An antibody Fv against a Microviridae nonstructural protein

The surface covered by this antibody Fv, on a nonstructural protein from Microviridae sp., consisted of strands flanked by helices and loops. It offered exposed backbone, nonpolar patches and charges of both signs.

The target sequence, possibly a single domain of the protein, was: MEKINVYTVQDLKAQQWLEPMCMTEFQVDEWLFSAVNDLKTDWNKYSSDFVLFEMGSFDPISGELLLTTKKALRSLSSYKKQEA

The starting antibody was: VH: QVQLQQSDAELVKPGASVKISCKASGYTLYFPGMHWAKQKPEQGLEWIGYINADEGIIKYNEKFKGKATLTADKSSSTAYMQLNSLTSEDSAVYFCKRQGDFHWGQGTTLTVSS VL: DIQMTQSPASLSVSVGETVTITCRASENIKKKLAWYQQKQGKSPQLLVYAANNLMDGVPSRFSGSGSGTQYSLKINSLQSEDFGSYYCQHESDTTLTFGGGTRLEIK

Structure prediction before any mutation:
């Protein structure tokens, strides 16, 4: 059973938040792994200046959106490939 | 909500070995790196090492080389730490933490007693 | 390897007092510092991330500050539920570094 969460990203330098997105945990991890390792993005260059948050859930059967207290999950640097 | 589930507390005799697990829920495609830390009763946190099975990287705090062995099973999203030649100095709570993540496993208490 | 020096190691204080806990890094860690609270028998719980960003749900009497090598956690008007241990933590690419911890005891 795939749980759909509401995610956002905090830009620590700009003091701004990305528009929220409804995704499964697998979807957000796949997206961020791709985005953070794209050499053309600010997220690749400055990954430690961004933080992933969970802020709620969405029930695709009932259509209910539940917002919760924002919970800091991890720095986007956690998605950046390490050099061997 | 805890996203990391560690194995149950262990009571073992000196000289034995133990293997502690840390299961990351919710993803199997990407296994981010995992840190392990030790905390003796009423004492501070001490970093043991790091493993990233996808990238083939393992790094140990020099103090724990020979004591700890880190492994991972990507298909089950589980990291393991084996502790060898146990003594009373190994009695502690052991935590896992995903690389870059702000949340910790619930801890596994190890008691080494004769 | 980065070293983190946390002080004081312990404090015995009354409810209502203001406390300041400090961490000094052996090199510039560029605000990559977190503050955790830990209650007896529990995992560390995040209070502050990236030096000065308060986690939602954490009381506003907590605040973090600092840059470069010097960082502080301040607790204004201490409450009885604030007693416990506090740790600063820095994470580099493949290592974690902890401050030695501060045990906060209510007088």
């Amino acid at each position: 059973m795939e749980k759909i969460n509401v995610y956002t990203v905090q830009d620590l330098k700009a003091q701004q938040w990305l528009e929220p997105m409804c995704m499964t945990e697998f979807q957000v991890d796949e997206w961020l792994f791709s985005a953070v390792n794209d050499l053309k993005t600010d997220w690749n260059k400055y990954s430690s200046d961004f933080v992933l948050f969970e802020m709620g859930s969405f029930d695709p059967i009932s259509g209910e959106l539940l917002l919760t207290t924002k919970k800091a999950l991890r720095s986007l640097s956690s998605y950046k490939k390490q050099e061997a | 909500q805890v996203q990391l589930q560690q194995s149950d507390a262990e009571l073992v005799k000196p000289g034995a070995s133990v293997k502690i697990s840390c299961k990351a829920s919710g993803y199997t495609l990407y296994f981010p790196g995992m840190h392990w830390a030790k905390q003796k009763p009423e004492q501070g946190l001490e970093w043991i090492g790091y493993i990233n099975a996808d990238e083939g990287i393992i790094k140990y705090n020099e103090k724990f080389k020979g004591k700890a062995t880190l492994t991972a099973d990507k298909s089950s999203s589980t990291a393991y730490m084996q502790l060898n030649s146990l003594t009373s100095e190994d009695s502690a709570v052991y935590f896992c933490k995903r690389q870059g993540d702000f949340h910790w496993g619930q801890g596994t208490t190890l008691t080494v007693s004769s | 390897d980065i070293q983190m020096t946390q002080s004081p190691a312990s404090l015995s204080v009354s409810v209502g007092e203001t406390v300041t806990i400090t961490c000094r890094a052996s090199e510039n860690i560029k605000k990559k510092l977190a503050w955790y609270q830990q209650k007896q028998g529990k995992s560390p719980q995040l209070l502050v991330y990236a030096a000065n960003n308060l986690m939602d749900g954490v009381p506003s009497r907590f605040s973090g500050s600092g840059s470069g090598t010097q960082y502080s956690l301040k607790i204004n008007s201490l409450q009885s539920e604030d007693f416990g241990s506090y740790y600063c933590q820095h994470e580099s690419d493949t290592t974690l570094t902890f401050g030695g911890g501060t045990r906060l005891e209510i007088k």

Every structure and every change in binding described here came from computation, not measurement. Numbering is sequential along each chain, and residues without a heavy-chain or light-chain label belong to the target.

Initially, heavy-chain CDR-H3 lay along the target strand from Lys71 to Ser75. CDR-H1 covered the helix bearing Phe26 and Phe33, CDR-H2 reached the loop around Gln82, and light-chain CDR-L2 met Lys70. Each variant was built on and compared with the parent, meaning the best design up to that point.

Light-chain D93L, applied to the starting design, yielded a much looser predicted binder. This CDR-L3 aspartate had only grazed target Gln82, yet the variant could not be placed reliably on the target. So slight a contact did not explain the loss.

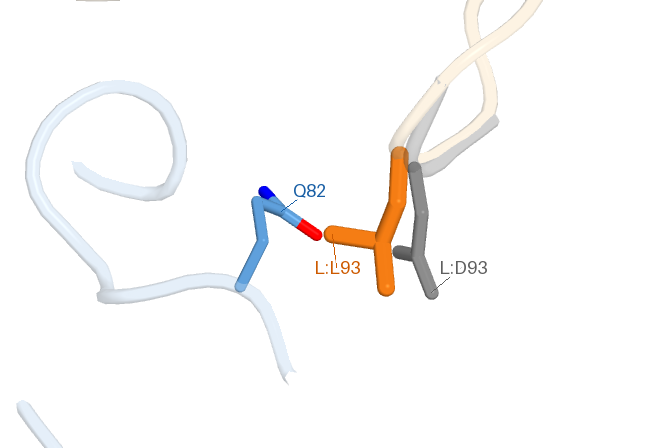
Light-chain D93L is overlaid on the parent's pose near target Gln82, with the old side chain gray, the new one orange and the target blue. These views use one predicted model apiece and draw its polar contacts as dashes; a bond that most other predictions lack is treated as absent in the text.

Heavy-chain E55Y+R98D sharply lowered predicted binding. Heavy-chain Glu55, in CDR-H2, had rested against Lys81 and Gln82 and hydrogen-bonded to the latter's backbone, while heavy-chain Arg98, in CDR-H3, had sat near the similarly charged Arg74. Reversing that charge might look attractive, but no dependable pose emerged, and neither replacement could be blamed alone.

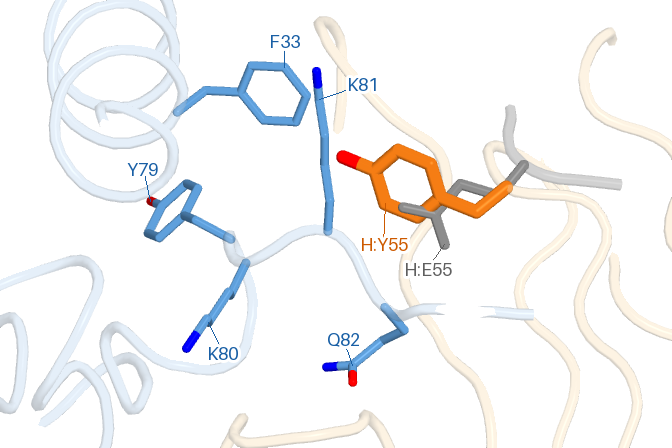
Heavy-chain E55Y is shown with target Phe33, Lys81 and Gln82.

For heavy-chain G26Y, the predicted effect on binding was favorable. Glycine at this CDR-H1 position had scarcely reached Glu25, whereas tyrosine lay against Glu25 and Phe26 and hydrogen-bonded to Asp29. A ring tipped with a hydroxyl plausibly suited this partly aromatic, partly acidic helix. Although heavy-chain Ile57 lost contact with Ala84, the variant became the parent.

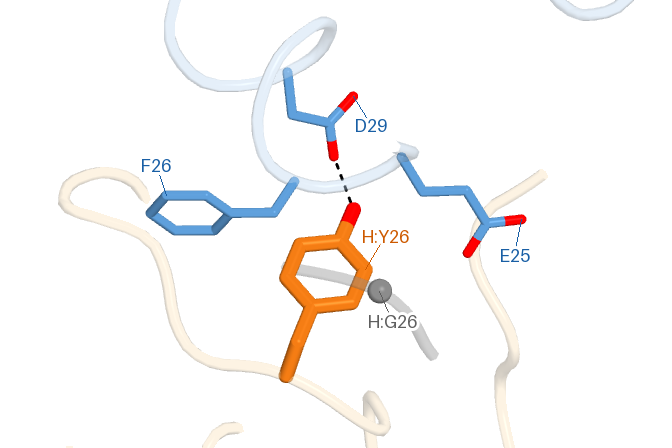
Heavy-chain G26Y is shown with target Glu25, Phe26 and Asp29, with the earlier binder overlaid on the new pose.

Heavy-chain F102V yielded a far looser binder in the prediction. The CDR-H3 phenylalanine had covered Ala72, Leu73 and Arg74 while its backbone hydrogen-bonded to that of Leu73. Valine gave no trustworthy pose, suggesting that the broad ring helped hold this backbone pairing in place.

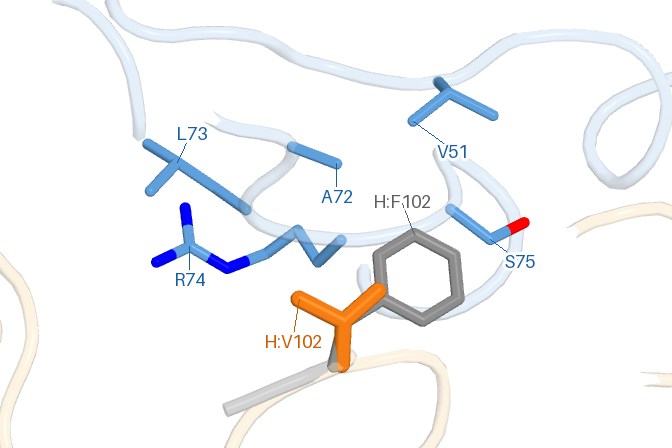
Heavy-chain F102V is shown beside target Val51 and the strand from Ala72 to Ser75.

In CDR-H1, heavy-chain Y26E+Y27H lowered computed binding. Heavy-chain Glu26 gave up the tyrosine's contacts and brought a negative charge near Glu25, a likely repulsion, while heavy-chain His27 lost its predecessor's faint touch on Phe26. Elsewhere, heavy-chain Arg98 lost a salt bridge to Asp29 that the parent had made. The replacements' separate effects remained unknown.

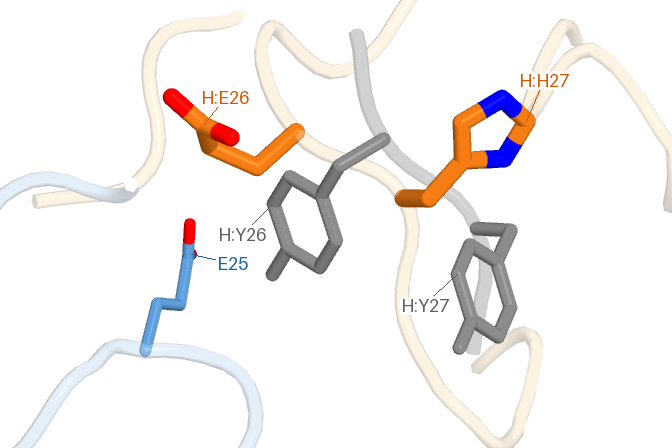
Heavy-chain Y26E+Y27H is shown near target Glu25, with the earlier binder overlaid on the new pose.

The binding prediction for heavy-chain D101Y + light-chain Y49L was strongly unfavorable. The CDR-H3 aspartate had formed a salt bridge with Arg74. The framework tyrosine had hydrogen-bonded to Gln10 and covered the nonpolar patch of Val51, Phe53 and Ala72. No reliable complex was found, and removing either side chain could have been responsible.

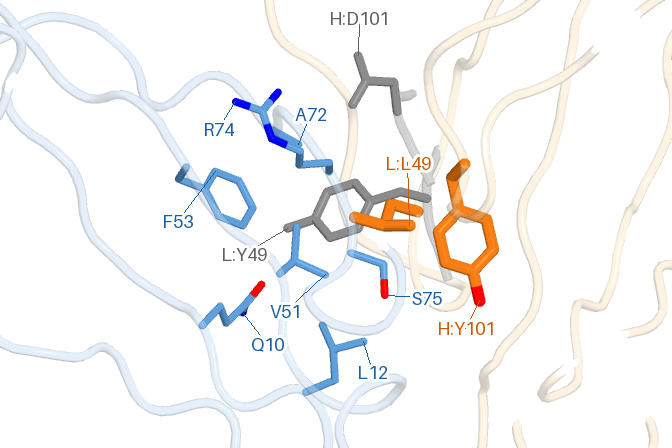
Heavy-chain D101Y + light-chain Y49L is shown with target Gln10, Val51, Phe53, Ala72 and Arg74.

Heavy-chain G100K yielded a tighter predicted binder. The CDR-H3 glycine had merely skimmed the target, but lysine made a backbone-to-backbone hydrogen bond with Ser75, hydrogen-bonded to Ser77 and leaned on Ser77 and Ser78. Neighboring heavy-chain Gln99 gained hydrogen bonds to Ser78. With no new salt bridge, the benefit probably came from fit more than charge. The replacement was carried forward.

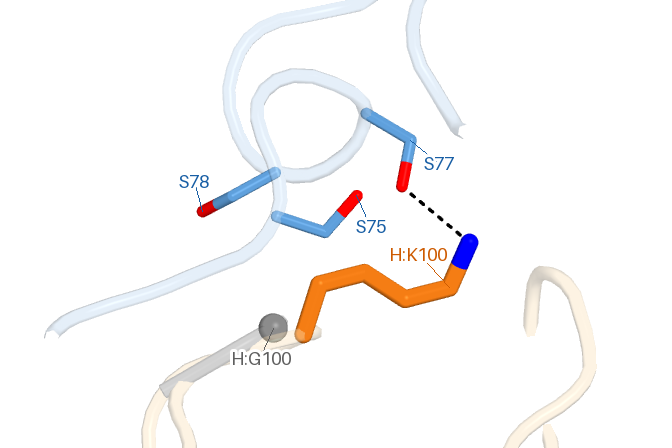
Heavy-chain G100K is shown with target Ser75, Ser77 and Ser78.

Heavy-chain Y30S+D101E greatly lowered modelled binding. Heavy-chain Tyr30, in CDR-H1, had rested on Phe33, which serine hardly reached, whereas heavy-chain Glu101 preserved the Arg74 salt bridge. Some contacts appeared elsewhere, but heavy-chain Arg98 lost its bridge to Asp29. Lost aromatic packing seemed the likelier cause, though the pair could not establish that.

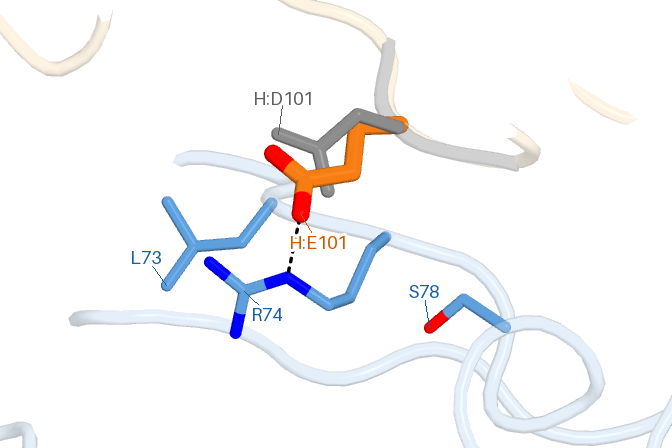
Heavy-chain D101E is shown with target Leu73, Arg74 and Ser78.

For heavy-chain Q99I+H103R, both in CDR-H3, the binding prediction was favorable. The isoleucine kept a hydrogen bond from its backbone to Ser78. The arginine traded histidine's contacts with Lys71 and Ala72 for packing against Leu73, despite the nearby positive Arg74. At Gln82, heavy-chain Tyr50 and Asn52 gained contacts while heavy-chain Glu55 lost its hydrogen bond. These mixed changes offered no single explanation, and both replacements entered the parent.

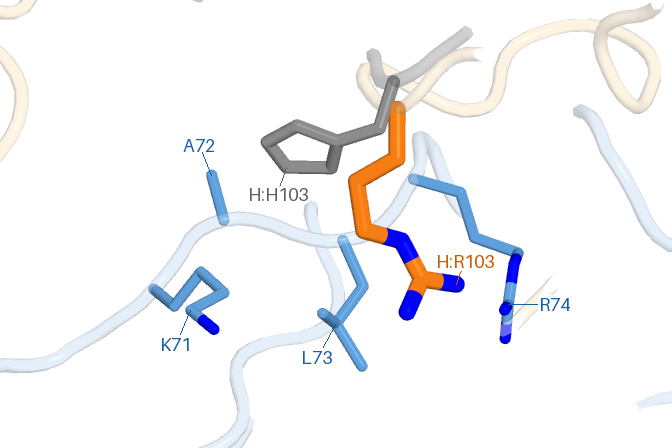
Heavy-chain H103R is shown along the target strand from Lys71 to Arg74.

Light-chain D56L yielded a binder expected to be much looser. The CDR-L2 aspartate had touched Thr69 and formed a salt bridge with Lys70. Leucine retained only packing against Lys70, which suggested that this loop called for a negative partner.

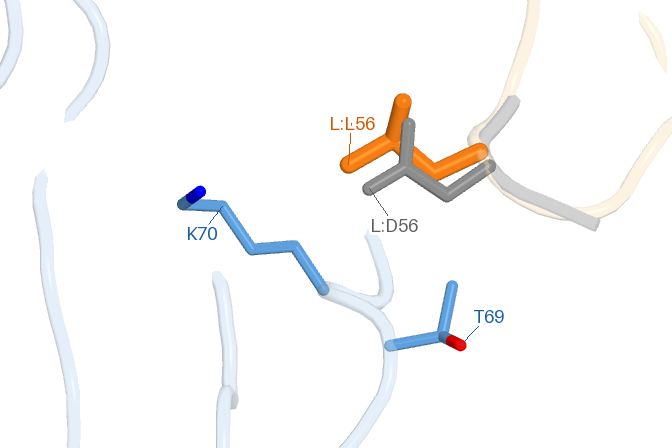
Light-chain D56L is shown with target Thr69 and Lys70.

Light-chain D93L, now applied to the current parent, lowered predicted binding. Both aspartate and leucine hydrogen-bonded to Gln82 through their backbone, so the contacts again left the result unexplained. Exposing a greasy side chain in polar surroundings was one possible cost.

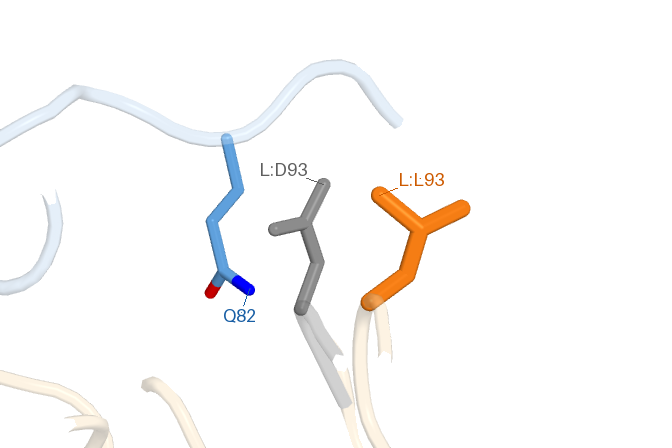
Light-chain D93L is shown beside target Gln82.

The computed effect of heavy-chain I99P on binding was strongly unfavorable. The backbone hydrogen bond to Ser78 survived, but heavy-chain Tyr26 lost its hold on Asp29, and heavy-chain Leu29 left Glu30. Proline restricts backbone geometry and may have reshaped CDR-H3 enough to disturb CDR-H1.

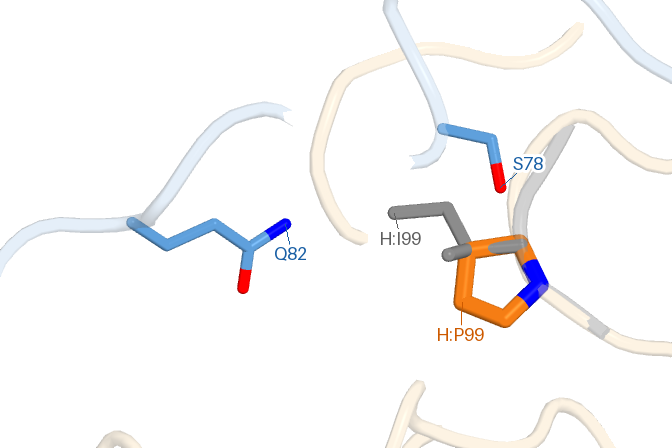
Heavy-chain I99P is shown with target Ser78 and Gln82.

Heavy-chain Y26G yielded a far looser predicted binder. Returning to glycine removed the packing against Glu25 and Asp29 and the hydrogen bond to Asp29, leaving no lasting contact. This reversal supported the earlier inference that the tyrosine side chain itself mattered.

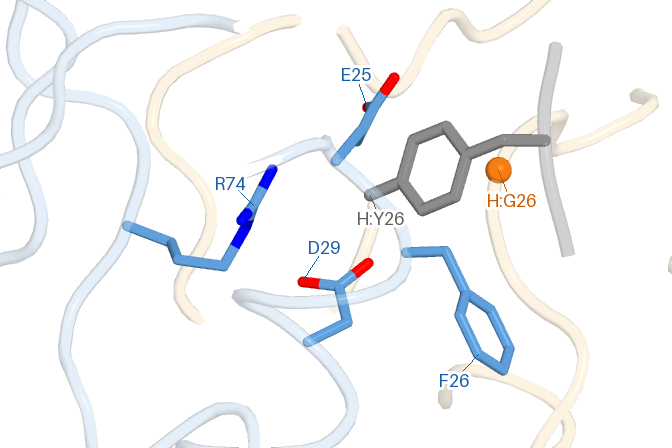
Heavy-chain Y26G is shown with target Glu25, Phe26, Asp29 and Arg74.

Heavy-chain D101V steeply lowered computed binding. Aspartate had lain against Arg74 and paired with its charge, which valine cannot do, and no convincing pose remained. As a single replacement, this pointed more directly to the value of an acid there.

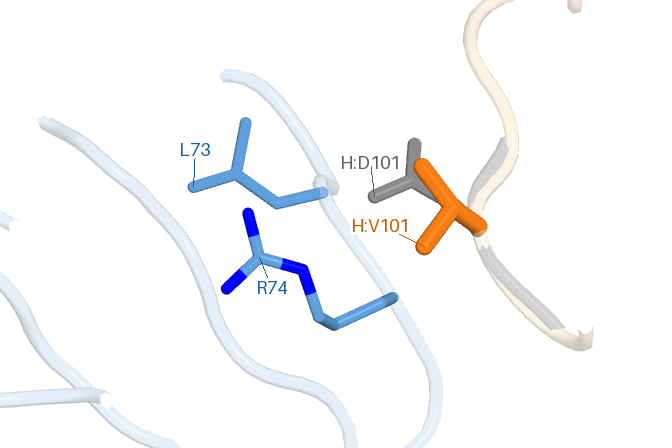
Heavy-chain D101V is shown with target Leu73 and Arg74.

For heavy-chain Y50G, the binding prediction was strongly unfavorable. This CDR-H2 tyrosine had touched and hydrogen-bonded to Gln82. Glycine made no stable contact, and heavy-chain Asn52, Glu55 and Ile57 also lost contacts with Gln82, so the ring may have supported its neighbors.

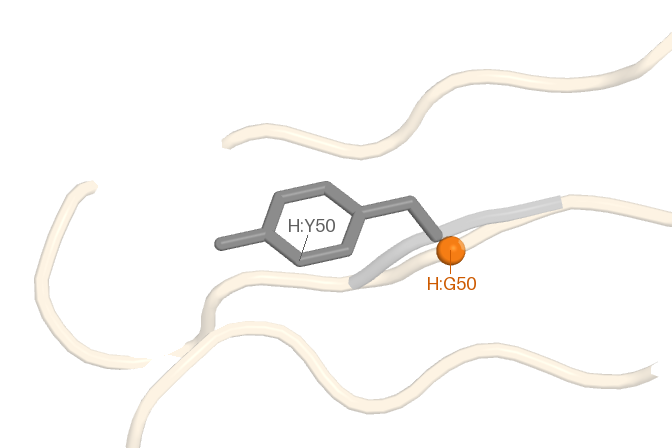
Heavy-chain Y50G is shown with the earlier binder overlaid on the new pose and no target residue near enough to draw.

Heavy-chain Y26W+Y30R+Y50A + light-chain N53D yielded a looser modelled binder. The tryptophan touched Glu25 but lacked the hydrogen bond to Asp29, the arginine still lay on Phe33, and the alanine lost hold of Gln82. The new CDR-L2 aspartate, like the asparagine, only brushed Gln10, Leu12 and Gln15. The lost hydrogen bonds were plausible causes, but no replacement was isolated.

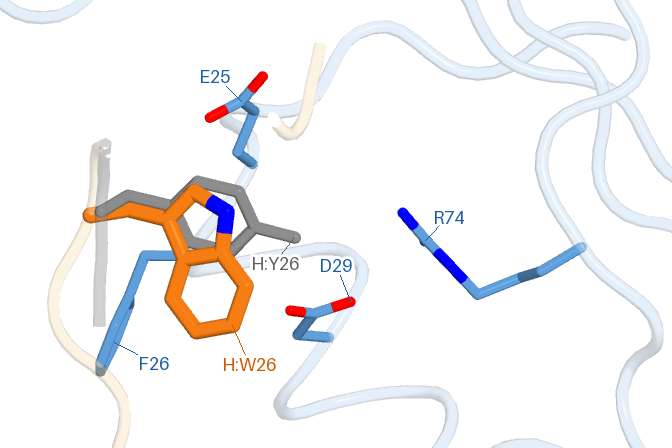
Heavy-chain Y26W is shown with target Glu25, Phe26, Asp29 and Arg74.

Heavy-chain N52G+D101E + light-chain K32E+D56E raised predicted binding. Both lengthened acids kept their salt bridges, and light-chain Glu56 added a hydrogen bond to the Lys70 backbone. Light-chain Glu32, in CDR-L1, hydrogen-bonded to Ser48, which lysine had only grazed. Heavy-chain positions 50 and 52 in CDR-H2 let go of Gln82, while heavy-chain Glu55 and light-chain Asp93 gained contacts with it. All four replacements were kept, with the credit belonging to the set.

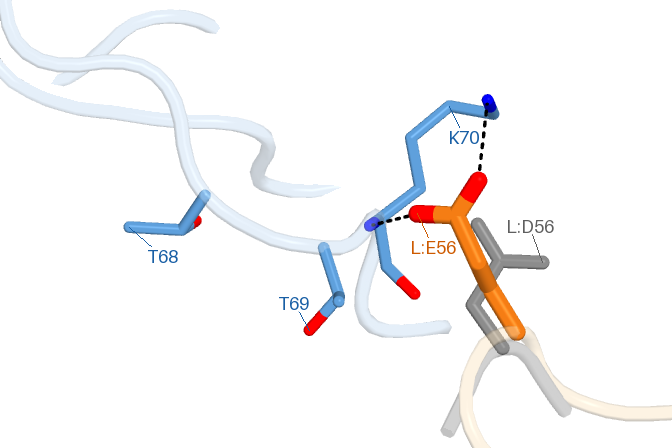
Light-chain D56E is shown with target Thr68, Thr69 and Lys70.

That variant was the best overall, with a confidently modelled interface and far better predicted binding than the start. It carried heavy-chain G26Y+N52G+Q99I+G100K+D101E+H103R and light-chain K32E+D56E.

Its sequence was: VH: QVQLQQSDAELVKPGASVKISCKASYYTLYFPGMHWAKQKPEQGLEWIGYIGADEGIIKYNEKFKGKATLTADKSSSTAYMQLNSLTSEDSAVYFCKRIKEFRWGQGTTLTVSS VL: DIQMTQSPASLSVSVGETVTITCRASENIKKELAWYQQKQGKSPQLLVYAANNLMEGVPSRFSGSGSGTQYSLKINSLQSEDFGSYYCQHESDTTLTFGGGTRLEIK

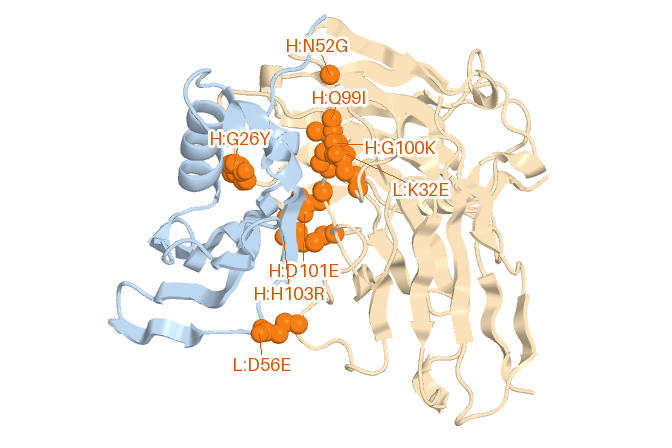
The whole final complex is shown with the target pale blue, the binder pale orange and the side chains that differ from the start as orange spheres.

The predictions favored a CDR-H3 that paired its backbone with target Leu73 and Ser75, with lysine over glycine at heavy-chain 100 and an aromatic ring at heavy-chain 102. They favored acids at heavy-chain 101 and light-chain 56, facing Arg74 and Lys70, and tyrosine at heavy-chain 26 to pack against the helix and hydrogen-bond to Asp29. Heavy-chain Tyr50 was also preferred, perhaps as structural support, since its direct contacts eventually disappeared. Evidence for heavy-chain Tyr30 on Phe33, light-chain Tyr49 on the nonpolar patch, and heavy-chain Glu55 and Arg98 came only from combined replacements. The predictions argued against shrinking the interface's aromatic side chains, putting proline at heavy-chain 99, exchanging the acids at heavy-chain 101 or light-chain 56 and 93 for nonpolar residues and, less certainly, placing a negative charge beside target Glu25.